Student: The target is adenylate kinase isoenzyme 5-like: MVDTGETFDTGSDYEDQGDDQFNVFGEDTVGGFMEDLRKYKIIFMIGGPGSGKGTQCRKLVEKYGLTHLSTGELLRRELASGSERSKVISDVMDRGDPAPSGIILELLREAMVASLSNTQGFLIDGYPREVKQGEEFGRRIGGPHLVICMDCSADTMTNRLLRRSQSGPGADDTPKAIAKRLEAYYRVSIPVIAYYEPKTRLHKINAEGTPEEVFLQLCAAMDSIF
The starting nanobody, numbered sequentially, is: QVQLVESGGGVVQPGRSLRLSCAASGSDFNRYIMGWYRQAPGKQRELVASIFRFPDITNYADSVKGRFTISRDNSKNTMYLQMNSLKPEDTAVYYCYAKEPGGSVGYPRPQKIYWGQGTQVTVSS

The two are predicted to dock like this:
């Protein structure tokens, strides 16, 4: 299963007035737009644990009006739903196997279609986890139009993860557990990056700097397709 | 965070044209989905047209399709509604709006919609 990474900060300034009388759109008003995913820009975000990926996804969502789709989060929501599909996912994951690729793609497509009336593009995190998934995504949906690779050293990611282990989620991350997560990340990401590099626009972003320095690089990459 | 000011309304004869403008100030104009709603006397507010910045997609209500054209000039932070072949049924107060799109599916947030003050369009002989 793909690591869900850091979720959105609930302390953000997204709180609205909530005037439902004048609410123009909900997710369910997408009728005539539901099947034209090809018109939307689709960005794959590749980055290891501790690379700052979560922080940057939040910033990109805010600046460009994107819908951030984390496959880990989609799986979690499906599991909580009690659907027949959730039983399949639960059984497979109880055995220690990754969630079925066909189900992950279904969840992504469903979430994208549900968002069409309220998004300016899609930022997909935790997918693909193998080249075959990427091929199937392109065939069934289209894109991606941009692949972003958060490039920082294993030392940087390790240090950032150790700092986080001092509180809250991830508090039991040991150096050995961190090394194992990084190895899993590289095993997944190296073939995927190699696959996309000759085929699509791929930007390797130096993720060593401050969040603001990293974000400026990301904006330059985003502006190449927006 | 964004302020919207409509202009261009007025009284015109059937068959004529008007161009509405919506100037935006404040926040980054490019991140919003924008559009027009209208409200005729005694009726509910209805969507007329919407325009995305990314992708470049426009949408229209059936009643105006082929007659109205929505566009935006991002260098001037302004959205337009060109209204051709106007009919008495188009008489309404026209409101521009800007909607903050996006978010995370796992963490849905309330939508935030900004409205203009409205501009009157009257189509009569």
């Amino acid at each position: 299963m793909v690591d869900t990474g850091e979720t959105f900060d609930t302390g953000s300034d997204y709180e609205d007035q909530g005037d439902d009388q004048f609410n123009v759109f909900g997710e369910d008003t997408v009728g005539g737009f539901m099947e034209d995913l090809r018109k939307y820009k689709i960005i794959f975000m590749i980055g290891g644990p501790g690379s700052g990926k979560g922080t940057q996804c939040r910033k990109l969502v805010e600046k460009y009006g994107l819908t951030h789709l984390s496959t880990g989060e989609l799986l979690r929501r499906e599991l909580a739903s009690g659907s027949e599909r959730s039983k399949v996912i639960s059984d497979v994951m109880d055995r220690g196997d990754p969630a079925p690729s066909g189900i992950i793609l279904e969840l992504l497509r469903e979430a994208m279609v549900a968002s069409l009336s309220n998004t300016q593009g899609f930022l997909i995190d935790g997918y693909p986890r193998e080249v075959k998934q990427g091929e199937e995504f392109g065939r069934r949906i289209g894109g991606p139009h941009l692949v972003i690779c958060m490039d920082c050293s294993a030392d940087t990611m390790t240090n950032r993860l150790l700092r986080r282990s001092q509180s809250g989620p991830g508090a039991d991350d040991t150096p050995k557990a961190i090394a194992k997560r990084l190895e899993a990340y590289y095993r997944v990401s190296i073939p995927v990056i190699a696959y996309y590099e000759p085929k699509t626009r791929l930007h390797k972003i130096n993720a060593e700097g401050t969040p603001e320095e990293v974000f400026l690089q990301l904006c330059a990459a985003m502006d190449s397709i927006f | 965070q964004v302020q919207l000011v409509e202009s261009g309304g007025g009284v015109v004869q059937p068959g004529r044209s008007l161009r509405l403008s919506c100037a935006a100030s404040g926040s980054d104009f490019n991140r919003y989905i924008m559009g027009w709603y209208r409200q005729a006397p005694g009726k509910q507010r209805e969507l007329v047209a919407s325009i995305f910045r990314f992708p470049d997609i426009t949408n229209y209500a059936d009643s105006v399709k082929g007659r109205f054209t929505i566009s935006r000039d991002n260098s001037k932070n302004t959205m337009y509604l060109q209204m051709n072949s106007l009919k008495p049924e188009d008489t309404a107060v026209y409101y521009c709006y800007a909607k903050e799109p996006g978010g995370s599916v796992g963490y849905p947030r309330p939508q935030k919609i900004y409205w203009g003050q409205g501009t009157q369009v009257t189509v009569s002989s």

Tutor: Every structure and binding outcome here is computed, not measured.

Student: I need a binder at least as good as the starting baseline. Does I57T with S104I clear that bar?

Tutor: Yes, it is predicted to roughly match it. Binder Ile104 packs against target Arg58, Val61 and His68, where serine only grazed His68, but the shorter Thr57 gives up packing on target Lys39 and Tyr40. The gain and loss may cancel. The baseline stays.

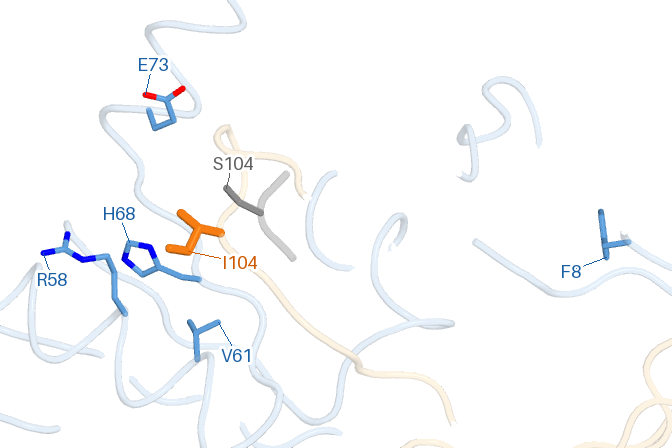
S104I is shown with the old side chain gray, the new one orange, and target residues including Arg58, Val61 and His68 blue. Each close-up shows one of several predicted models, with close polar atoms joined by dashes; a bond that most other predictions lack is treated as absent in the text.

Student: Judge G106V, Y107F and Q111E together: does binding drop?

Tutor: Yes, predicted binding drops sharply, and no reliable pose emerges. Binder Tyr107 lay against target Thr7 and Glu73, while Gly106 and Gln111 made only light contact. Valine may crowd the loop, or the tyrosine hydroxyl may matter, but no single mutation can be blamed.

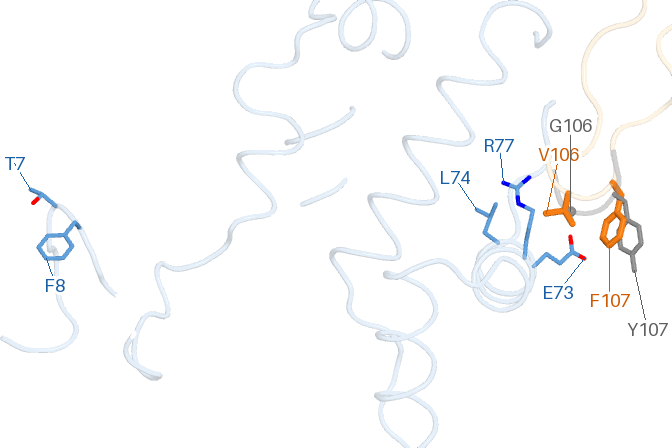
G106V and Y107F are shown with target Thr7, Glu73 and Arg77.

Student: Would D28N with F54Y be worth keeping?

Tutor: Yes, modelled binding improves, and this becomes the baseline. Binder Asn28 hydrogen-bonds to the backbone of target Lys63, which aspartate only brushed; an amide can donate a hydrogen bond where a carboxylate cannot. Tyr54 keeps phenylalanine's packing on target Gln120 and Phe226 and adds Tyr64. Either mutation could be responsible.

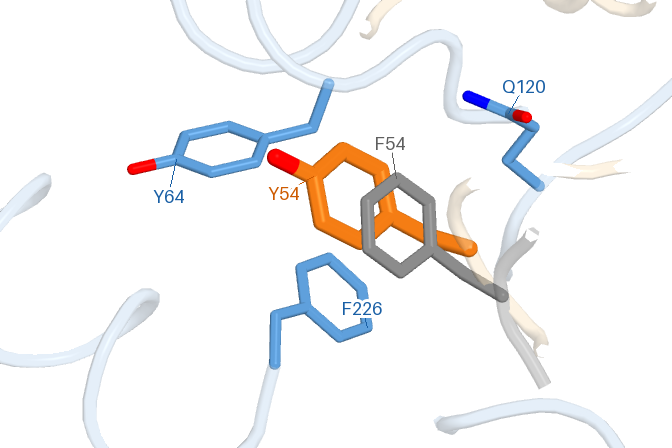
F54Y is shown with target Tyr64, Gln120 and Phe226.

Student: Should the design with F52R, R53K and P101G bind worse than the baseline?

Tutor: No, it is expected to bind better, so all three carry forward. Binder Phe52 only skimmed the surface. Arg52 forms a salt bridge with target Glu35 and hydrogen-bonds to Tyr40 and the backbones of Leu116, Ser117 and Thr119, a site that seems suited to a long donor. Binder Lys53 keeps the backbone bond to target Gln120, while Gly101 gives up proline's packing on target Gly65, which now bonds with binder Gly102. Arginine is a plausible cause, though it is not isolated.

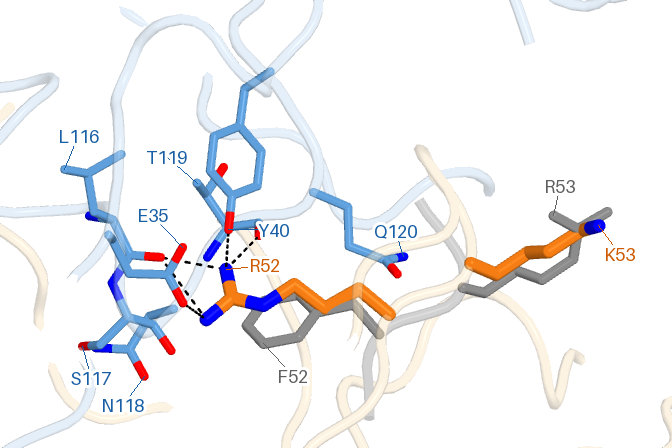
F52R and R53K are shown with target Glu35, Tyr40 and Leu116 through Gln120.

Student: After R31N, Y32N and K53N, does binding go down?

Tutor: Yes, far down in the prediction, with no trustworthy pose. Binder Arg31 had a salt bridge and a hydrogen bond with target Glu62, which short, neutral asparagine probably cannot replace. Tyr32 grazed target Gln120 and Lys53 bonded to it through the backbone; those mutations may also contribute.

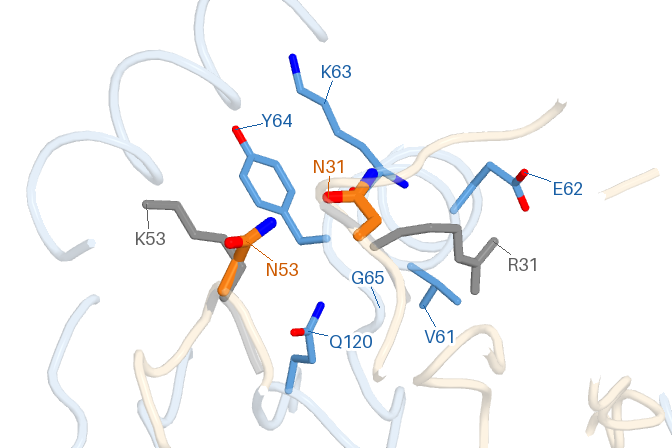
R31N and K53N are laid onto the earlier pose, with target Glu62, Lys63 and Gln120.

Student: Does S50R alone at least match the baseline?

Tutor: No, its predicted binding falls far short. Binder Ser50 sat against target Phe33, whereas arginine merely brushes target Ser117. The pose shifts, and binder Lys99 loses its bond to that serine's backbone. A long, charged side chain seems to fit poorly here.

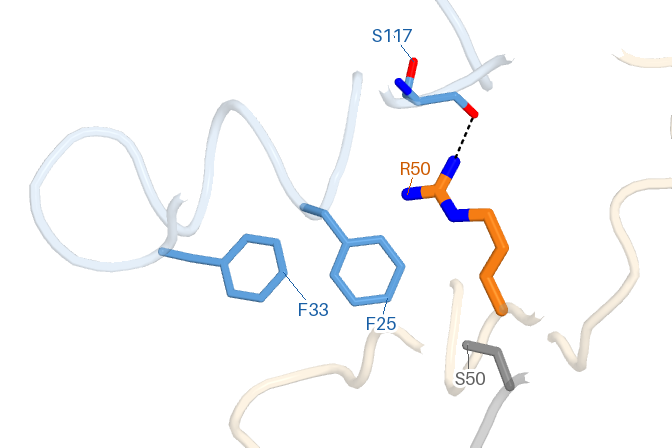
S50R is shown with target Phe25, Phe33 and Ser117.

Student: Judge Y54L with G106E: does binding drop?

Tutor: Yes, computed binding drops. Binder Leu54 retains target Phe226 but loses Tyr64 and Gln120. Glu106 gains a hydrogen bond to target Ser70 that glycine lacked, yet brings its negative charge near target Asp125. Binder Arg52 also loses its salt bridge. Both the missing ring and repulsion could hurt.

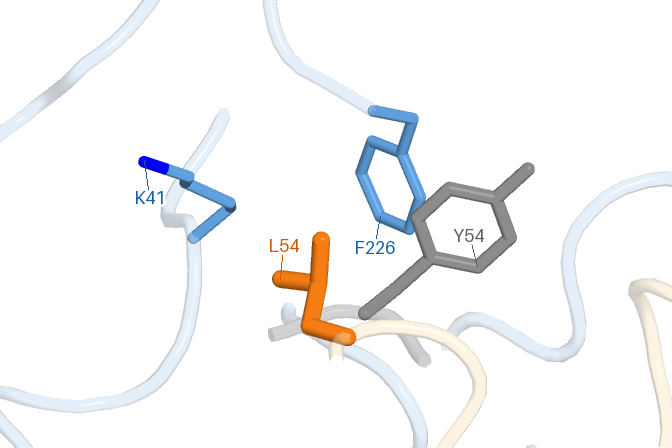
Y54L is shown with target Lys41 and Phe226, the old binder laid onto the new pose.

Student: Would S50T with G101D be worth adopting?

Tutor: No, predicted binding declines steeply, and the binder cannot be placed with confidence. Its Ser50 rested on target Phe33, and Gly101 lay lightly against target Gly65, Leu66 and Asn118. Either spot may lack room for a larger residue.

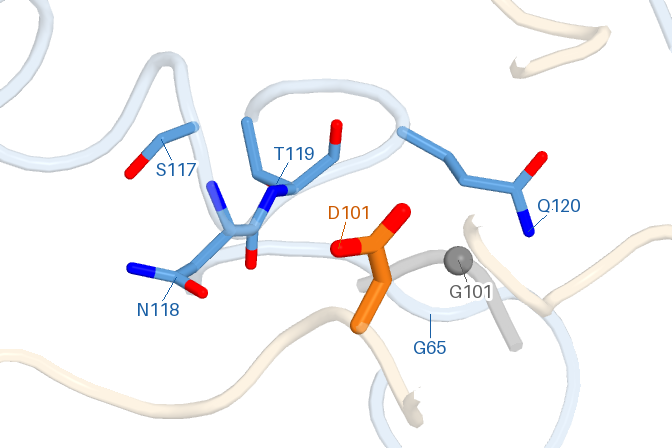
G101D is shown with target Gly65 and Ser117 through Gln120.

Student: Should K99W with R109S bind worse than the baseline?

Tutor: Yes, it is expected to be much worse. Binder Lys99 hydrogen-bonded to target Asn118 and the Ser117 backbone; tryptophan keeps only the packing on Asn118. Ser109 loses arginine's faint contact with target Asp16. Losing the lysine's amino group may be the greater cost.

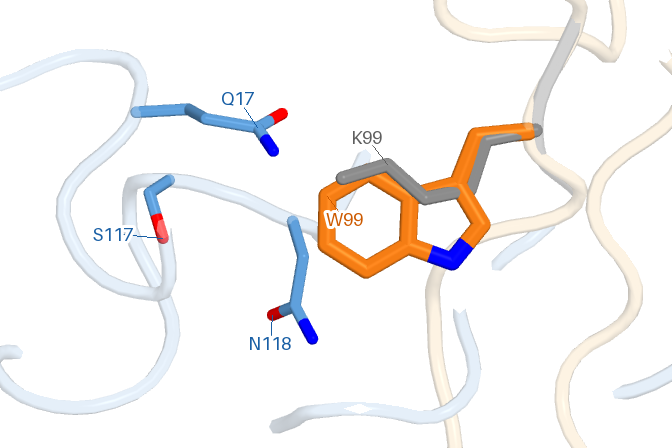
K99W is shown with target Gln17, Ser117 and Asn118, the old binder laid onto the new pose.

Student: After G106S, does binding go down?

Tutor: No, predicted binding goes up, making this the baseline. Binder Gly106 grazed target Arg77, and serine only grazes Ser70 and Glu73, so its own contacts do not explain the gain. As the pose shifts, binder Lys99 bonds to the target Gly31 backbone and binder Gln111 to target Asn118. Serine, less flexible than glycine, may help by settling the CDR3 loop.

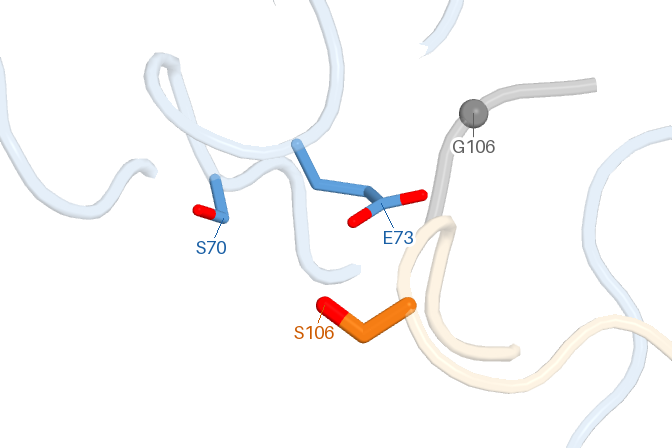
G106S is shown with target Ser70 and Glu73, the old binder laid onto the new pose.

Student: Does I113E clear the bar this baseline sets?

Tutor: Yes, modelled binding is about level, though the mutation is not carried forward. Neither residue at binder position 113 touches the target steadily, which may explain the tolerance, although some contacts shift elsewhere.

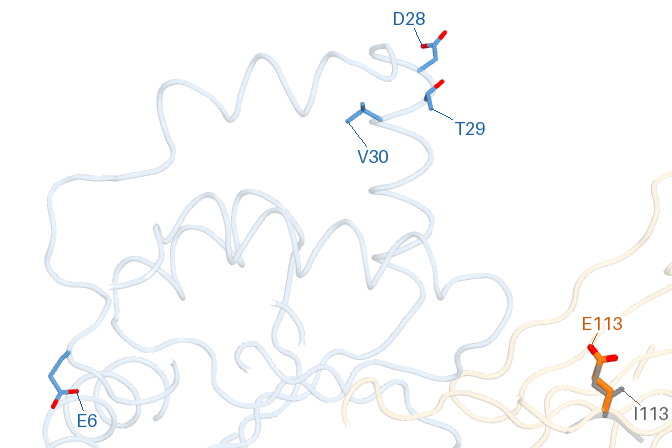
I113E is shown with target Glu6, Asp28, Thr29 and Val30.

Student: Judge S50R, S104R and Y114F together: does binding drop?

Tutor: Yes, it is predicted to drop, despite new salt bridges from binder Arg50 to target Asp28 and binder Arg104 to target Glu73. The serines' contacts with target Phe33 and His68 disappear, as does packing by binder Leu47 and Asn59 on Phe33. Position 114 has no steady contact either way. The new charge pairs apparently cannot repay those losses.

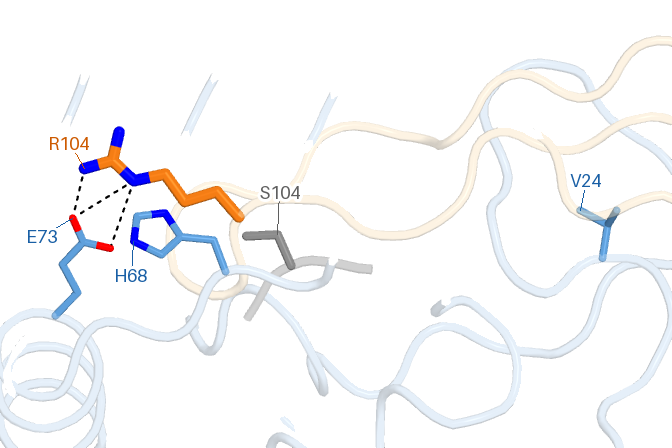
S104R is shown with target Val24, His68 and Glu73.

Student: Would N28A, Y54L and G102M be worth keeping?

Tutor: No, computed binding declines greatly. Binder Ala28 loses asparagine's bonds to the target Glu62 and Lys63 backbones, and Leu54 again keeps only target Phe226. Met102 packs on target Thr67 but forfeits glycine's backbone bonds with Gly65 and Asn118. Any of these could contribute.

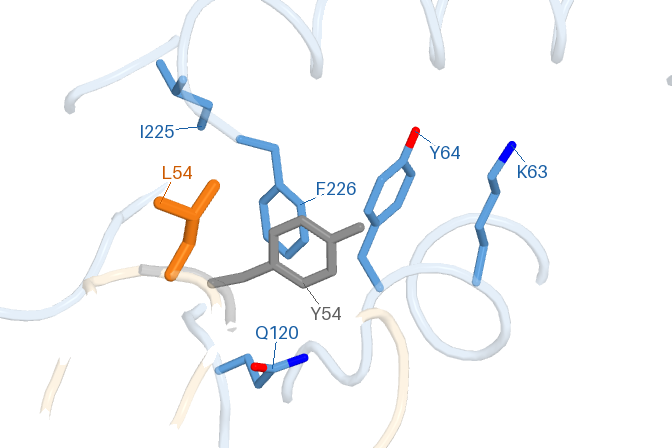
Y54L is shown with target Tyr64, Gln120 and Phe226.

Student: Should the design with Y54F, G103A and Q111S bind worse than the baseline?

Tutor: Yes, worse according to the prediction. Binder Phe54 and Ala103 preserve their predecessors' contacts, but Ser111 loses glutamine's packing on target Asn23 and bond to Asn118. Binder Asn28 and Arg31 also lose bonds to the target backbone around Glu62. Which mutation moves the pose is unclear.

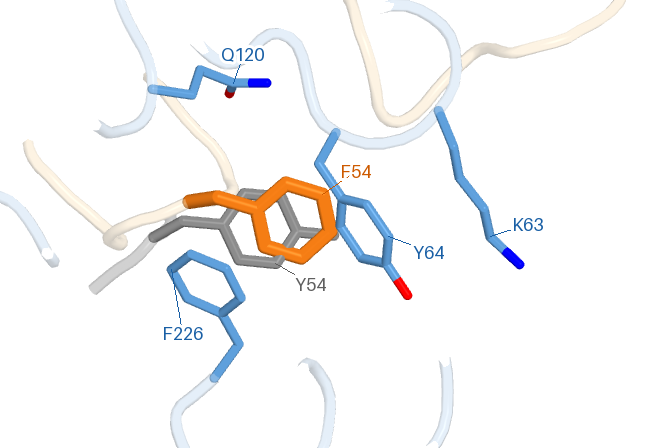
Y54F is shown with target Lys63, Tyr64, Gln120 and Phe226.

Student: After N28D, R52N and G101P, does binding go down?

Tutor: Yes, predicted binding falls a long way. Binder Asp28 loses the bonds to target Glu62 and Lys63. Asn52 just brushes target Gln120, apparently too short for arginine's network with Tyr40, Leu116, Ser117 and Thr119. Binder Pro101 packs on target Gly65, Thr119 and Gln120, more than glycine did, without rescuing the design.

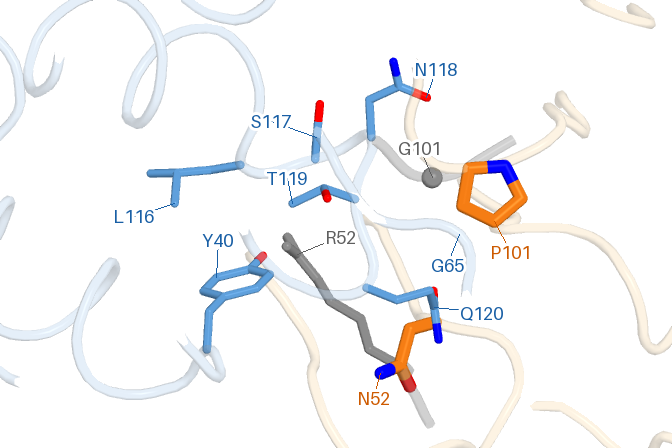
R52N and G101P are shown with target Tyr40, Gly65 and Leu116 through Gln120.

Student: Which design is best overall?

Tutor: The one carrying D28N, F52R, R53K, F54Y, P101G and G106S. It is predicted to bind far better than the start, with a confidently modelled interface: QVQLVESGGGVVQPGRSLRLSCAASGSNFNRYIMGWYRQAPGKQRELVASIRKYPDITNYADSVKGRFTISRDNSKNTMYLQMNSLKPEDTAVYYCYAKEGGGSVSYPRPQKIYWGQGTQVTVSS

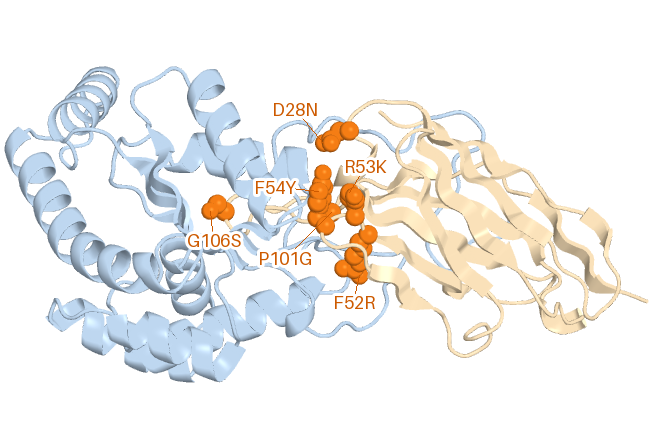
The final complex shows the target pale blue, the binder pale orange, and side chains that differ from the start as orange spheres.

Student: What does this target want from a binder?

Tutor: The predictions favor hydrogen-bond donors that reach its exposed backbone: binder Asn28 and Arg31 around target Glu62, and binder Arg52 and Lys99 around target Ser117. They favor an aromatic ring at binder position 54, tyrosine in the best design, against target Tyr64, Gln120 and Phe226, and a small serine at binder position 50 against target Phe33.

In CDR3, they favor glycines at 101 to 103, which probably let the loop pair with the target backbone from Gly65 to His68. Binder Ser104 bonds to target His68, Val105 supplies nonpolar packing around target Leu69 and Leu74, and Gln111 bonds to target Asn118. Serine at 106 is the only gain isolated by a single mutation.

They disfavor arginine at binder position 50 and, less certainly because those mutations came in groups, shortening Arg31 or Arg52, leucine at 54, tryptophan at 99, bulk in the glycine run, and acidic residues at 101 or 106.